Mutating a helical minibinder against a UBC domain

The target was a eukaryotic UBC core domain-containing protein, with the fold typical of ubiquitin-conjugating enzymes. Its site combined a largely nonpolar helical surface with neighboring loops and a charged stretch near the N-terminus.

Target sequence: MSTPARKRLMRDFKRLQQDPPAGISGAPQDNSIMLWNAVIFGPDDTPWDGGTFKLTLQFTEDYPNKPPTVRFVSRMFHPNIYADGSICLDILQNQWSPIYDVAAILTSIQVFDSFLP

Starting binder, 67 residues: METLEQFIKRLKKERRWFLRVMEHMYRVLKEAAEEYGDEEAVKRFIREMFEIFEKKEKIQIINFLNQ

Backbone model:
Amino acid sequence: MSTPARKRLMRDFKRLQQDPPAGISGAPQDNSIMLWNAVIFGPDDTPWDGGTFKLTLQFTEDYPNKPPTVRFVSRMFHPNIYADGSICLDILQNQWSPIYDVAAILTSIQVFDSFLP
Amino acid sequence: METLEQFIKRLKKERRWFLRVMEHMYRVLKEAAEEYGDEEAVKRFIREMFEIFEKKEKIQIINFLNQ
Repeated sequence: MSTPARKRLMRDFKRLQQDPPAGISGAPQDNSIMLWNAVIFGPDDTPWDGGTFKLTLQFTEDYPNKPPTVRFVSRMFHPNIYADGSICLDILQNQWSPIYDVAAILTSIQVFDSFLP
Repeated sequence: METLEQFIKRLKKERRWFLRVMEHMYRVLKEAAEEYGDEEAVKRFIREMFEIFEKKEKIQIINFLNQ
């Protein structure tokens, strides 16, 4: 890994493998550490149990100073997804911090999309 | 139709799950904050997650009462 962004993403990946948050899975795609696939499950034993959604995270060399772009892949999930696929999470936009790693990003999305239709 | 007892059990389970997630993320972010010197970002993350969860709880209560 030759760049700070790439080094940070490898660290984020190791952390995610060693200490995964419940219902969170994510990994770089085969050809790029800068583009990830992720899967998020809803909370067990709730109306959202068994609900899953897939998304991609596109990073830039400015990571972790800038957040990645999040795009939803699966349409079989809850209809609470905005029409343009965007997410209104302040910490992923104008309240971002370099301390937010991939686990934090995915967890925030999990909370945002859980518990409601 | 969900009974009041069923609804309360579900809310308790959802809250327990949410608090476990927050505990996990606090641990992760605390480590990162030491490296980057940004303790306020830890509070900001937690605050936004709680705000989201509380809004969702309020909506669930309204939906239960209107079923």

The binder laid two helices across this site, which ran from the target's Arg8, Arg11, Arg15 and Asp19, past Ile99 and Tyr100, to Val111 and Phe115. All structures and effects on binding described here were estimates from a structure prediction model, not measurements. Each design added mutations to the best binder so far, called the template, and was compared with it.

1. L29A/F53W ranked far worse than the starting binder, which remained the template. The binder's Leu29 had rested against the target's Ile99 and Tyr100, and its Phe53 against the target's Phe115. The variant could not be placed reliably, so its contacts were unknown. Alanine may have left a gap, or tryptophan may have been too bulky.

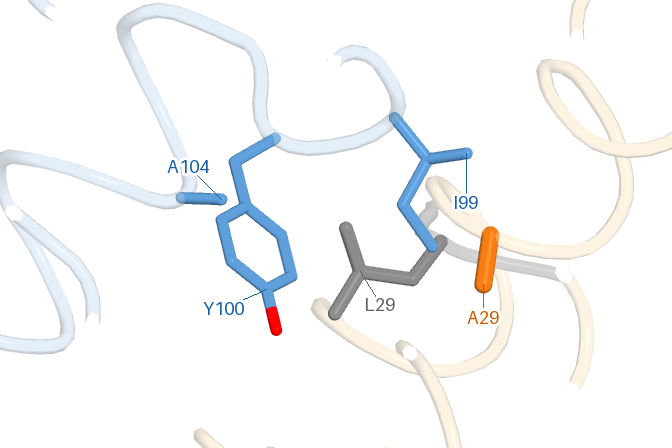
Close-up of L29A with target Ile99, Tyr100 and Ala104, showing the old side chain in gray, the new one in orange and target residues in blue. Only one of the repeated predictions is pictured each time, with dashes for its possible hydrogen bonds; the text counts only contacts that most of the models share.

2. E14Q/A32L came out ahead in the prediction and became the template. On the binder's first helix, Ala32 had touched only the target's Ile99, whereas leucine also reached Arg8 and Asp101. The binder's Gln14 kept glutamate's contact with target Phe115 but left Thr46. Fuller packing by leucine was a plausible cause, although removing a charge beside an aromatic ring could also have helped.

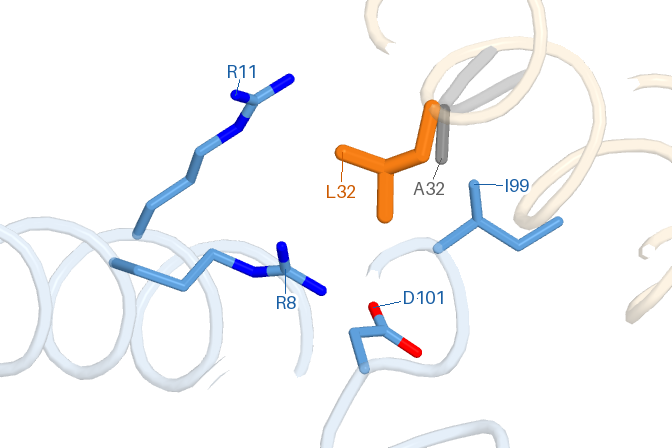
A32L beside target Arg8, Arg11, Ile99 and Asp101.

3. V28R/L32A ranked about level with the template and was not kept. The binder's Val28 had made a backbone hydrogen bond with target Arg15; arginine instead formed salt bridges with target Asp19 and Asp101 and bonded to the Asp19 backbone. Alanine at binder position 32 retained only target Ile99. New polar contacts may have offset the lost packing.

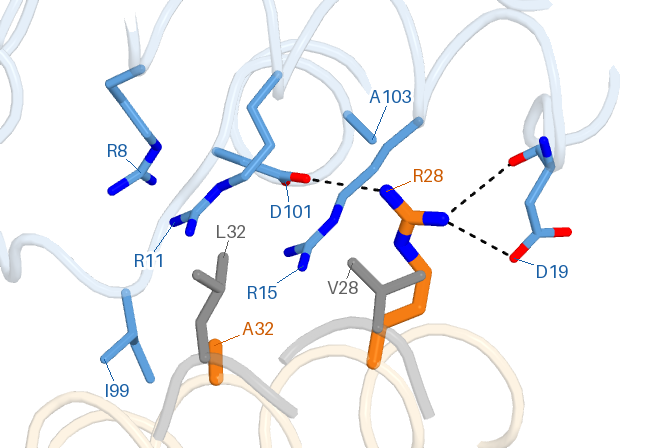
V28R/L32A with target Arg15, Asp19, Ile99 and Asp101 among the surrounding residues.

4. E31H/Y36F was inferior by the score and was dropped. The binder's Glu31 had formed a salt bridge with target Arg15, which histidine only grazed. Without the hydroxyl of binder Tyr36, phenylalanine lost the hydrogen bond to target Arg8; it also left Pro98 while keeping Ile99. Both mutations removed a partner for a target arginine, so either could have been responsible.

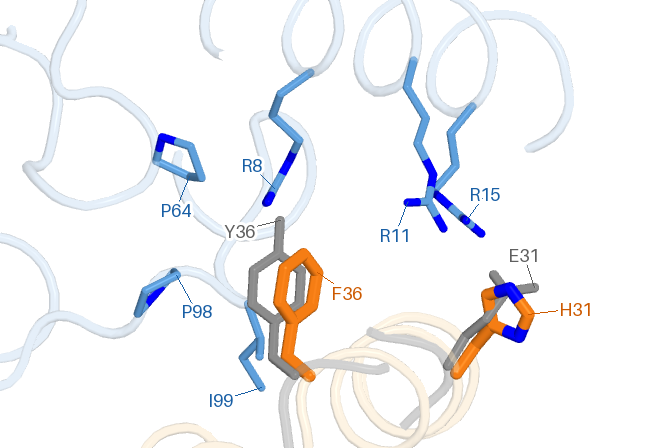
E31H/Y36F near target Arg8, Arg15, Pro98 and Ile99.

5. Y36G/A41V/R44L fell far behind the template in the prediction. Glycine kept none of binder Tyr36's contacts, and leucine gave up binder Arg44's hydrogen bond to the target's Gln95 backbone. Valine preserved binder Ala41's contacts with target Ile99 and Tyr100 and added Ser97. The binder's Leu29 and Leu32 both slipped off target Ile99, suggesting that packing around this loop had loosened more widely.

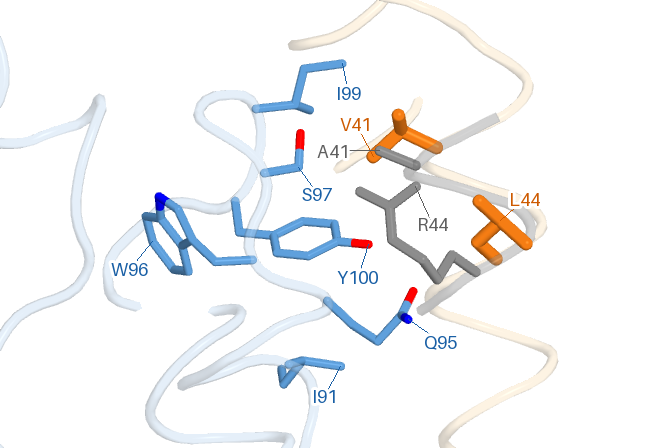
A41V/R44L beside target Gln95, Ser97, Ile99 and Tyr100.

6. E31Y/E48K/Q60M was computed to be unfavorable. On the binder's second helix, Glu48 had sat near the like-charged target Asp90, and lysine turned that pairing into a salt bridge. However, tyrosine lost binder Glu31's bridge to target Arg15, and methionine lost binder Gln60's faint contact with target Phe115. Any benefit from the new charge pair was apparently outweighed.

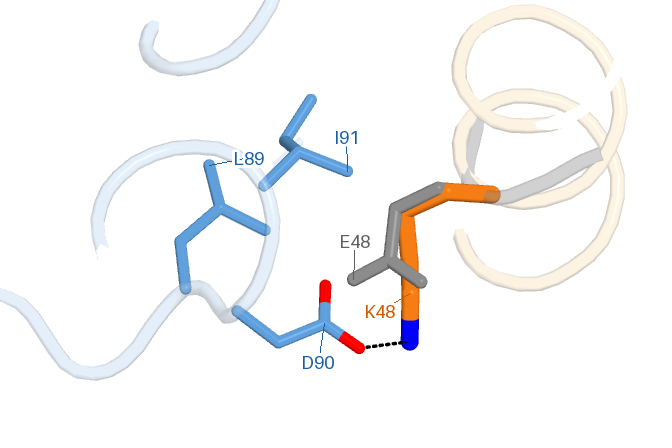
E48K facing target Leu89, Asp90 and Ile91.

7. V28A/E48D made essentially no difference to the ranking, and the template stayed. The binder's Ala28 kept the hydrogen bond to target Arg15, as a backbone interaction needs no particular side chain. The shorter Asp48 of the binder no longer lay close to target Asp90 but hardly reached Ile91. Reduced repulsion and reduced packing may have canceled.

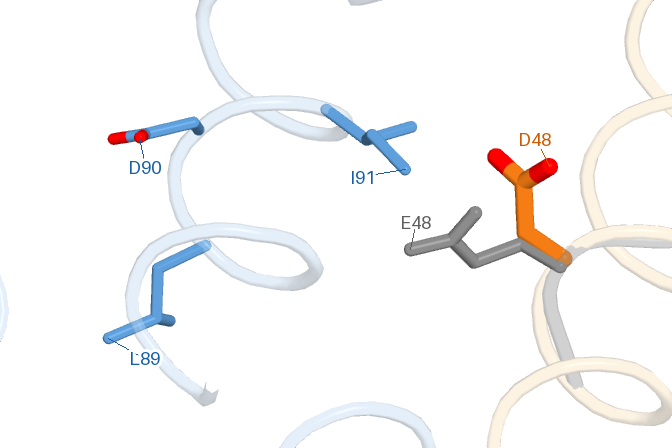
E48D alongside target Leu89, Asp90 and Ile91.

8. E35M/E48N ranked lower than the template. Methionine replaced the salt bridge between binder Glu35 and target Arg11 with a glancing contact. Asparagine at binder position 48 removed the charge near target Asp90 and still lay against Ile91. The broken bridge seemed the likelier cost, though the mutations were not tried separately.

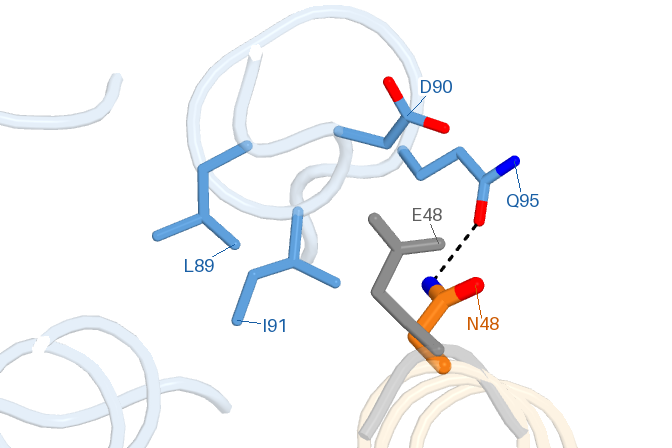
E48N with target Leu89, Asp90, Ile91 and Gln95.

9. E31M/R44Y/I52L was far inferior by the score. In the template, binder Glu31 had paired with target Arg15, binder Arg44 had bonded to the target's Gln95 backbone, and binder Ile52 had covered target Val111 and Phe112. The variant's position on the target was too uncertain to show which of these separate regions had suffered.

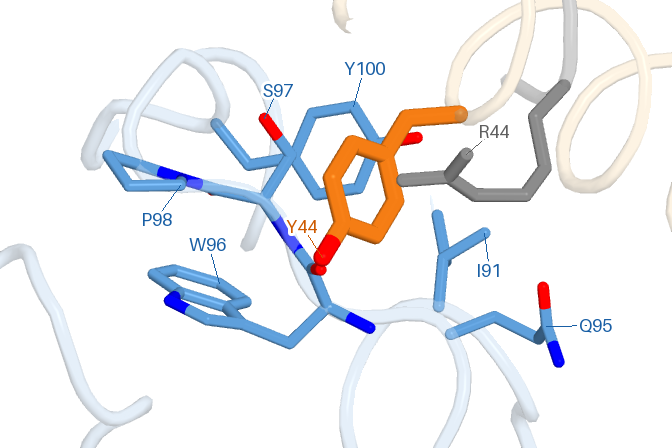
R44Y laid onto the template's pose, near target Gln95, Trp96 and Tyr100.

10. F18L/L29A ranked far lower. Leucine scarcely reached target Val111, which binder Phe18 had covered. Alanine lost binder Leu29's contact with target Tyr100 and only brushed Ile99, while binder His24 came away from target Asp19 and Pro21. Shrinking two nonpolar side chains probably undermined the fit of the first helix. L29A had also appeared in design 1, but never alone.

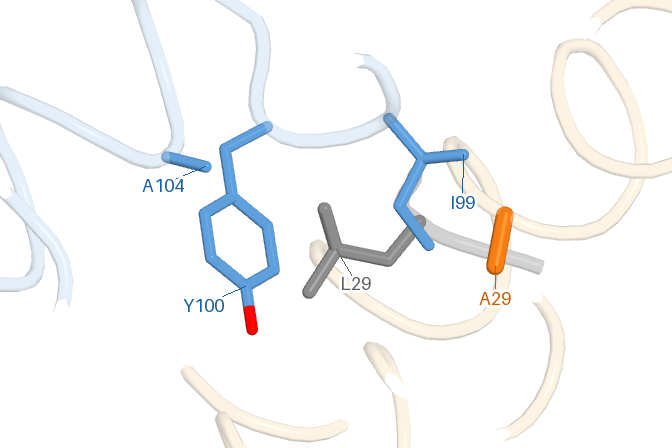
L29A next to target Ile99, Tyr100 and Ala104.

11. M25F/E31L came out behind in the prediction. Phenylalanine kept binder Met25's contacts with target Ala103, Ala104 and Thr107 and added Pro21, but binder His24 lost its hold on target Asp19 and Pro21. Leucine at binder position 31 made no lasting contact in place of the bridge to target Arg15. The ring may have displaced its neighbor, adding to the cost of the missing charge.

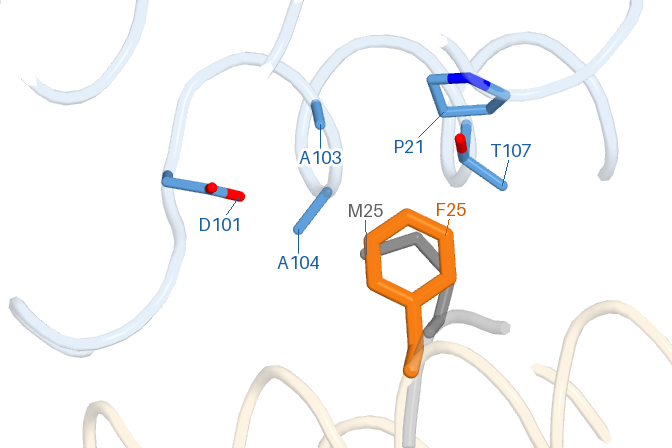
M25F among target Pro21, Ala103, Ala104 and Thr107.

12. V21Q/V28L/F45W was superior by the score and became the template. The binder's Val21 had made little contact, whereas glutamine hydrogen-bonded to target Gln110 and the Ala22 backbone. Binder Leu28 kept the backbone bond to target Arg15 and added packing against Asp19 and Pro21. Binder Trp45 retained phenylalanine's contacts with target Ile91, Tyr100, Ala104 and Ser108, reached Thr107, and bonded to the Ala104 backbone, as an indole NH can. Each larger side chain added interactions, so none could take sole credit.

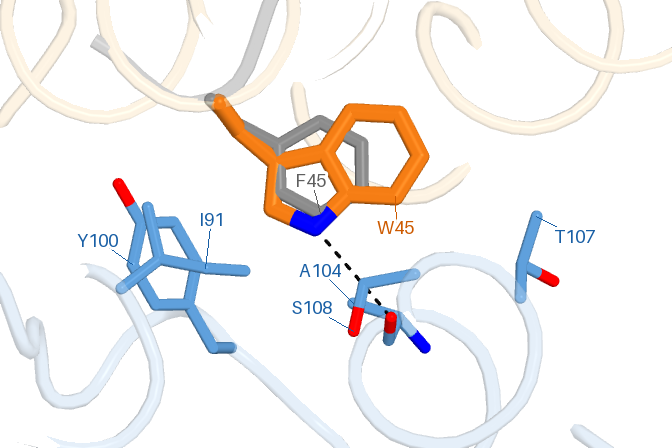
F45W surrounded by target Ile91, Tyr100, Ala104, Thr107 and Ser108.

13. Q21L/M49N was computed to be highly unfavorable, and no dependable pose emerged. Leucine could not supply binder Gln21's hydrogen bonds to target Ala22 and Gln110. Asparagine put a short polar group where binder Met49 had lain against target Ser108 and Val111. Both swaps plausibly mismatched the local chemistry.

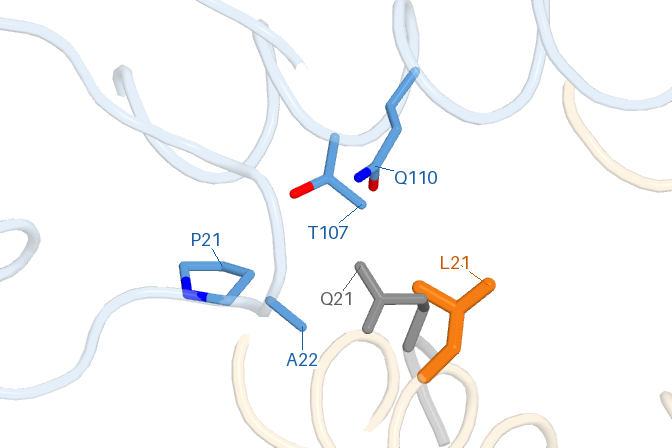
Q21L laid onto the template's pose, with target Pro21, Ala22, Thr107 and Gln110.

14. H24Q/E31Q/F53L ranked far worse. The binder's His24 had bonded to both side chain and backbone of target Asp19, but glutamine only skimmed Pro21 and Ala22. Binder Arg27 and Leu28 also lost target Asp19. Binder Gln31 kept a hydrogen bond to target Arg15 without the charge pairing, and binder Leu53 still met target Phe115. The damage therefore seemed to center on the first helix's polar contacts.

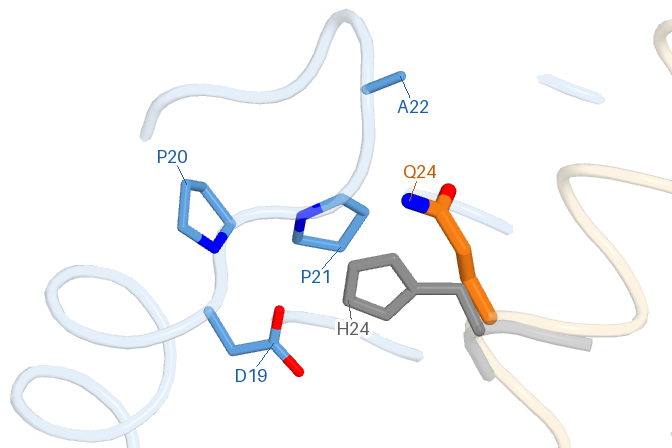
H24Q beside target Asp19, Pro20, Pro21 and Ala22.

15. F18T/A41I/E48Q finished far behind in the prediction, with no trustworthy placement on the target. Threonine removed the binder ring that had covered target Val111. Isoleucine added bulk where binder Ala41 had nestled against target Ile99 and Tyr100, and glutamine neutralized the binder's charge near target Asp90. Lost packing or crowding seemed more likely causes than the neutralization.

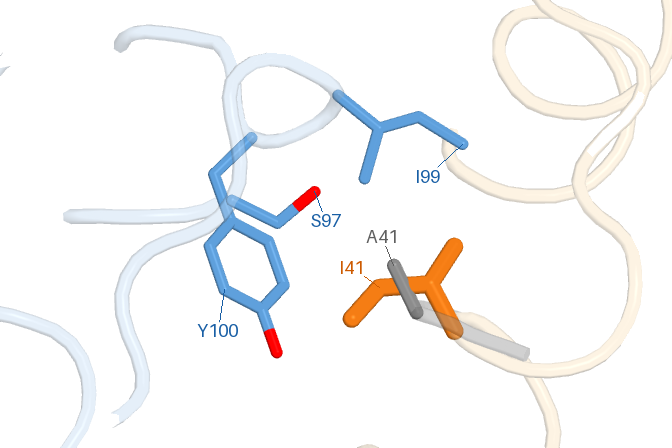
A41I near target Ser97, Ile99 and Tyr100.

16. L32E/D38A was markedly inferior by the score, and its binding arrangement was unresolved. The binder's Leu32 had lain against target Arg15, Ile99 and Asp101, so glutamate would have brought a negative charge beside both a nonpolar side chain and another acid. Alanine could not make the hydrogen bond from Asp38, in the binder's loop, to target Ser97. Either change might explain the result.

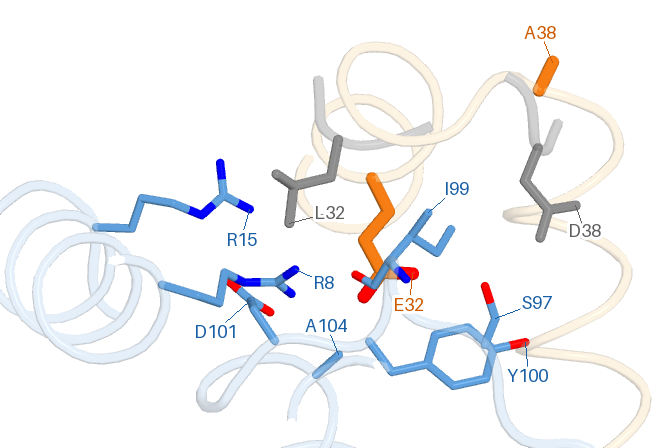
L32E/D38A laid onto the template's pose, with target Arg15, Ser97, Ile99 and Asp101.

17. R27K/E35Q ranked lower despite the similarity of the old and new side chains. The binder's Arg27 and Glu35 had formed salt bridges with target Asp19 and Arg11, respectively, and neither replacement held a stable contact. Binder Glu31 lost its bridge to target Arg15 too, suggesting that these neighboring pairs supported one another.

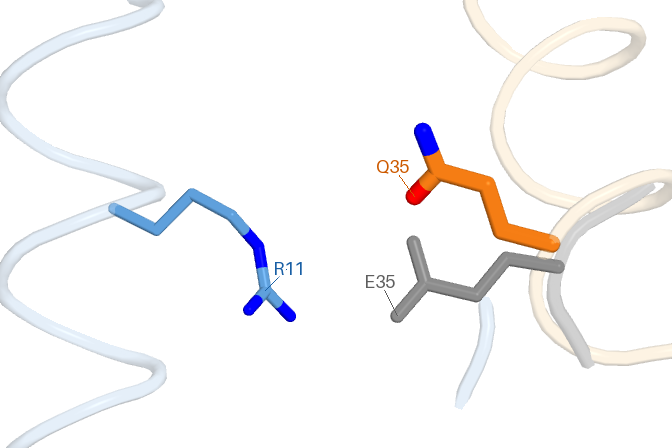
E35Q opposite target Arg11.

18. W17Y/M49A was computed to be unfavorable. Tyrosine preserved binder Trp17's packing with target Pro43, Gln110 and Phe115 and added a hydrogen bond to Gln110. Alanine touched target Phe112 but abandoned Ser108 and Val111, which binder Met49 had covered. That lost coverage was the more evident cost, although the smaller ring may have contributed.

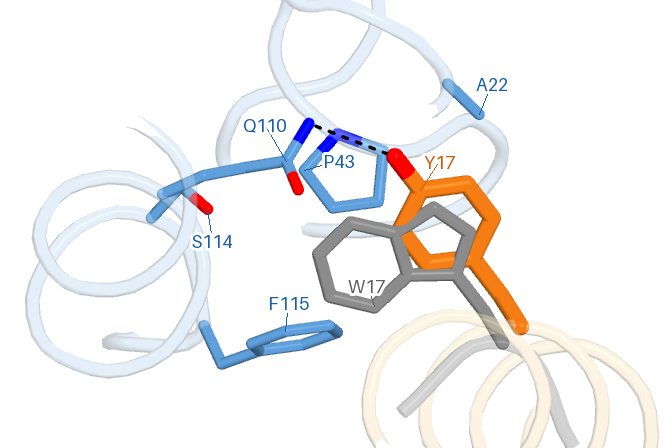
W17Y with target Pro43, Gln110, Ser114 and Phe115.

19. Q14F/A33Y/D38L ranked far lower and could not be positioned with confidence. The binder's Gln14 had rested on target Phe115, its Ala33 had just reached target Ile99, and its Asp38 had bonded to target Ser97. The new rings may have lacked room, and leucine could not replace the hydrogen bond, but no contacts were available to distinguish these explanations.

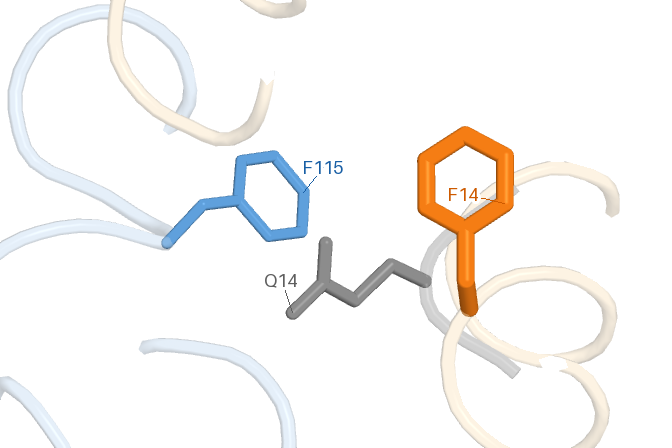
Q14F laid onto the template's pose beside target Phe115.

Design 12 was the best overall, carrying E14Q/V21Q/V28L/A32L/F45W. It ranked far better than the starting binder, and its interface was predicted with confidence.

Final binder: METLEQFIKRLKKQRRWFLRQMEHMYRLLKELAEEYGDEEAVKRWIREMFEIFEKKEKIQIINFLNQ

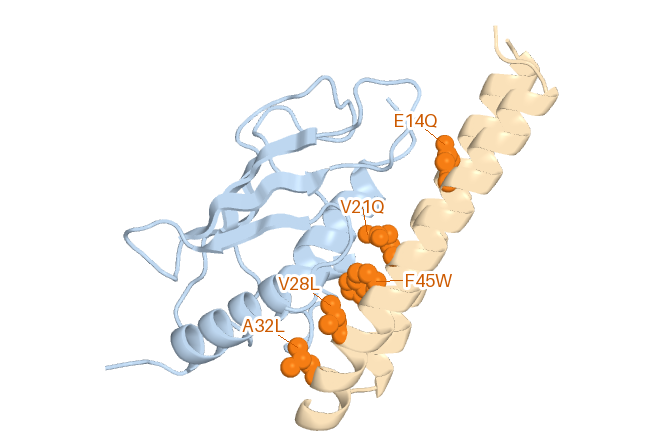
The final complex, with the target in pale blue, the binder in pale orange and the side chains that differ from the start as orange spheres.

Because mutations always came in groups, the preferences at single positions remained inferences. At the center of the site, the predictions favored substantial nonpolar side chains: binder Leu29 and Leu32 around target Ile99, binder Met25 and Trp45 over target Ala104 and Thr107, and binder Phe18, Met49 and Ile52 around target Val111. The binder's Trp17 and Phe53 covered target Phe115, its Leu28 met target Pro21, and its small Ala41 fitted against target Tyr100.

Around this core, the predictions favored matched polar partners. The binder's Glu31 and Glu35 faced target Arg15 and Arg11, and its His24 and Arg27 held target Asp19. Further hydrogen bonds joined binder Gln21 to target Ala22 and Gln110, binder Tyr36 to target Arg8, binder Asp38 to target Ser97, and binder Arg44 to target Gln95.

The predictions argued against shrinking or polarizing the nonpolar core, enlarging binder position 41, and removing the acids at binder positions 31, 35 and 38. Relieving the like-charge pairing at binder position 48 never produced a higher-ranked design in the combinations tried. What they favored was added packing and hydrogen bonding that left the existing salt bridges intact.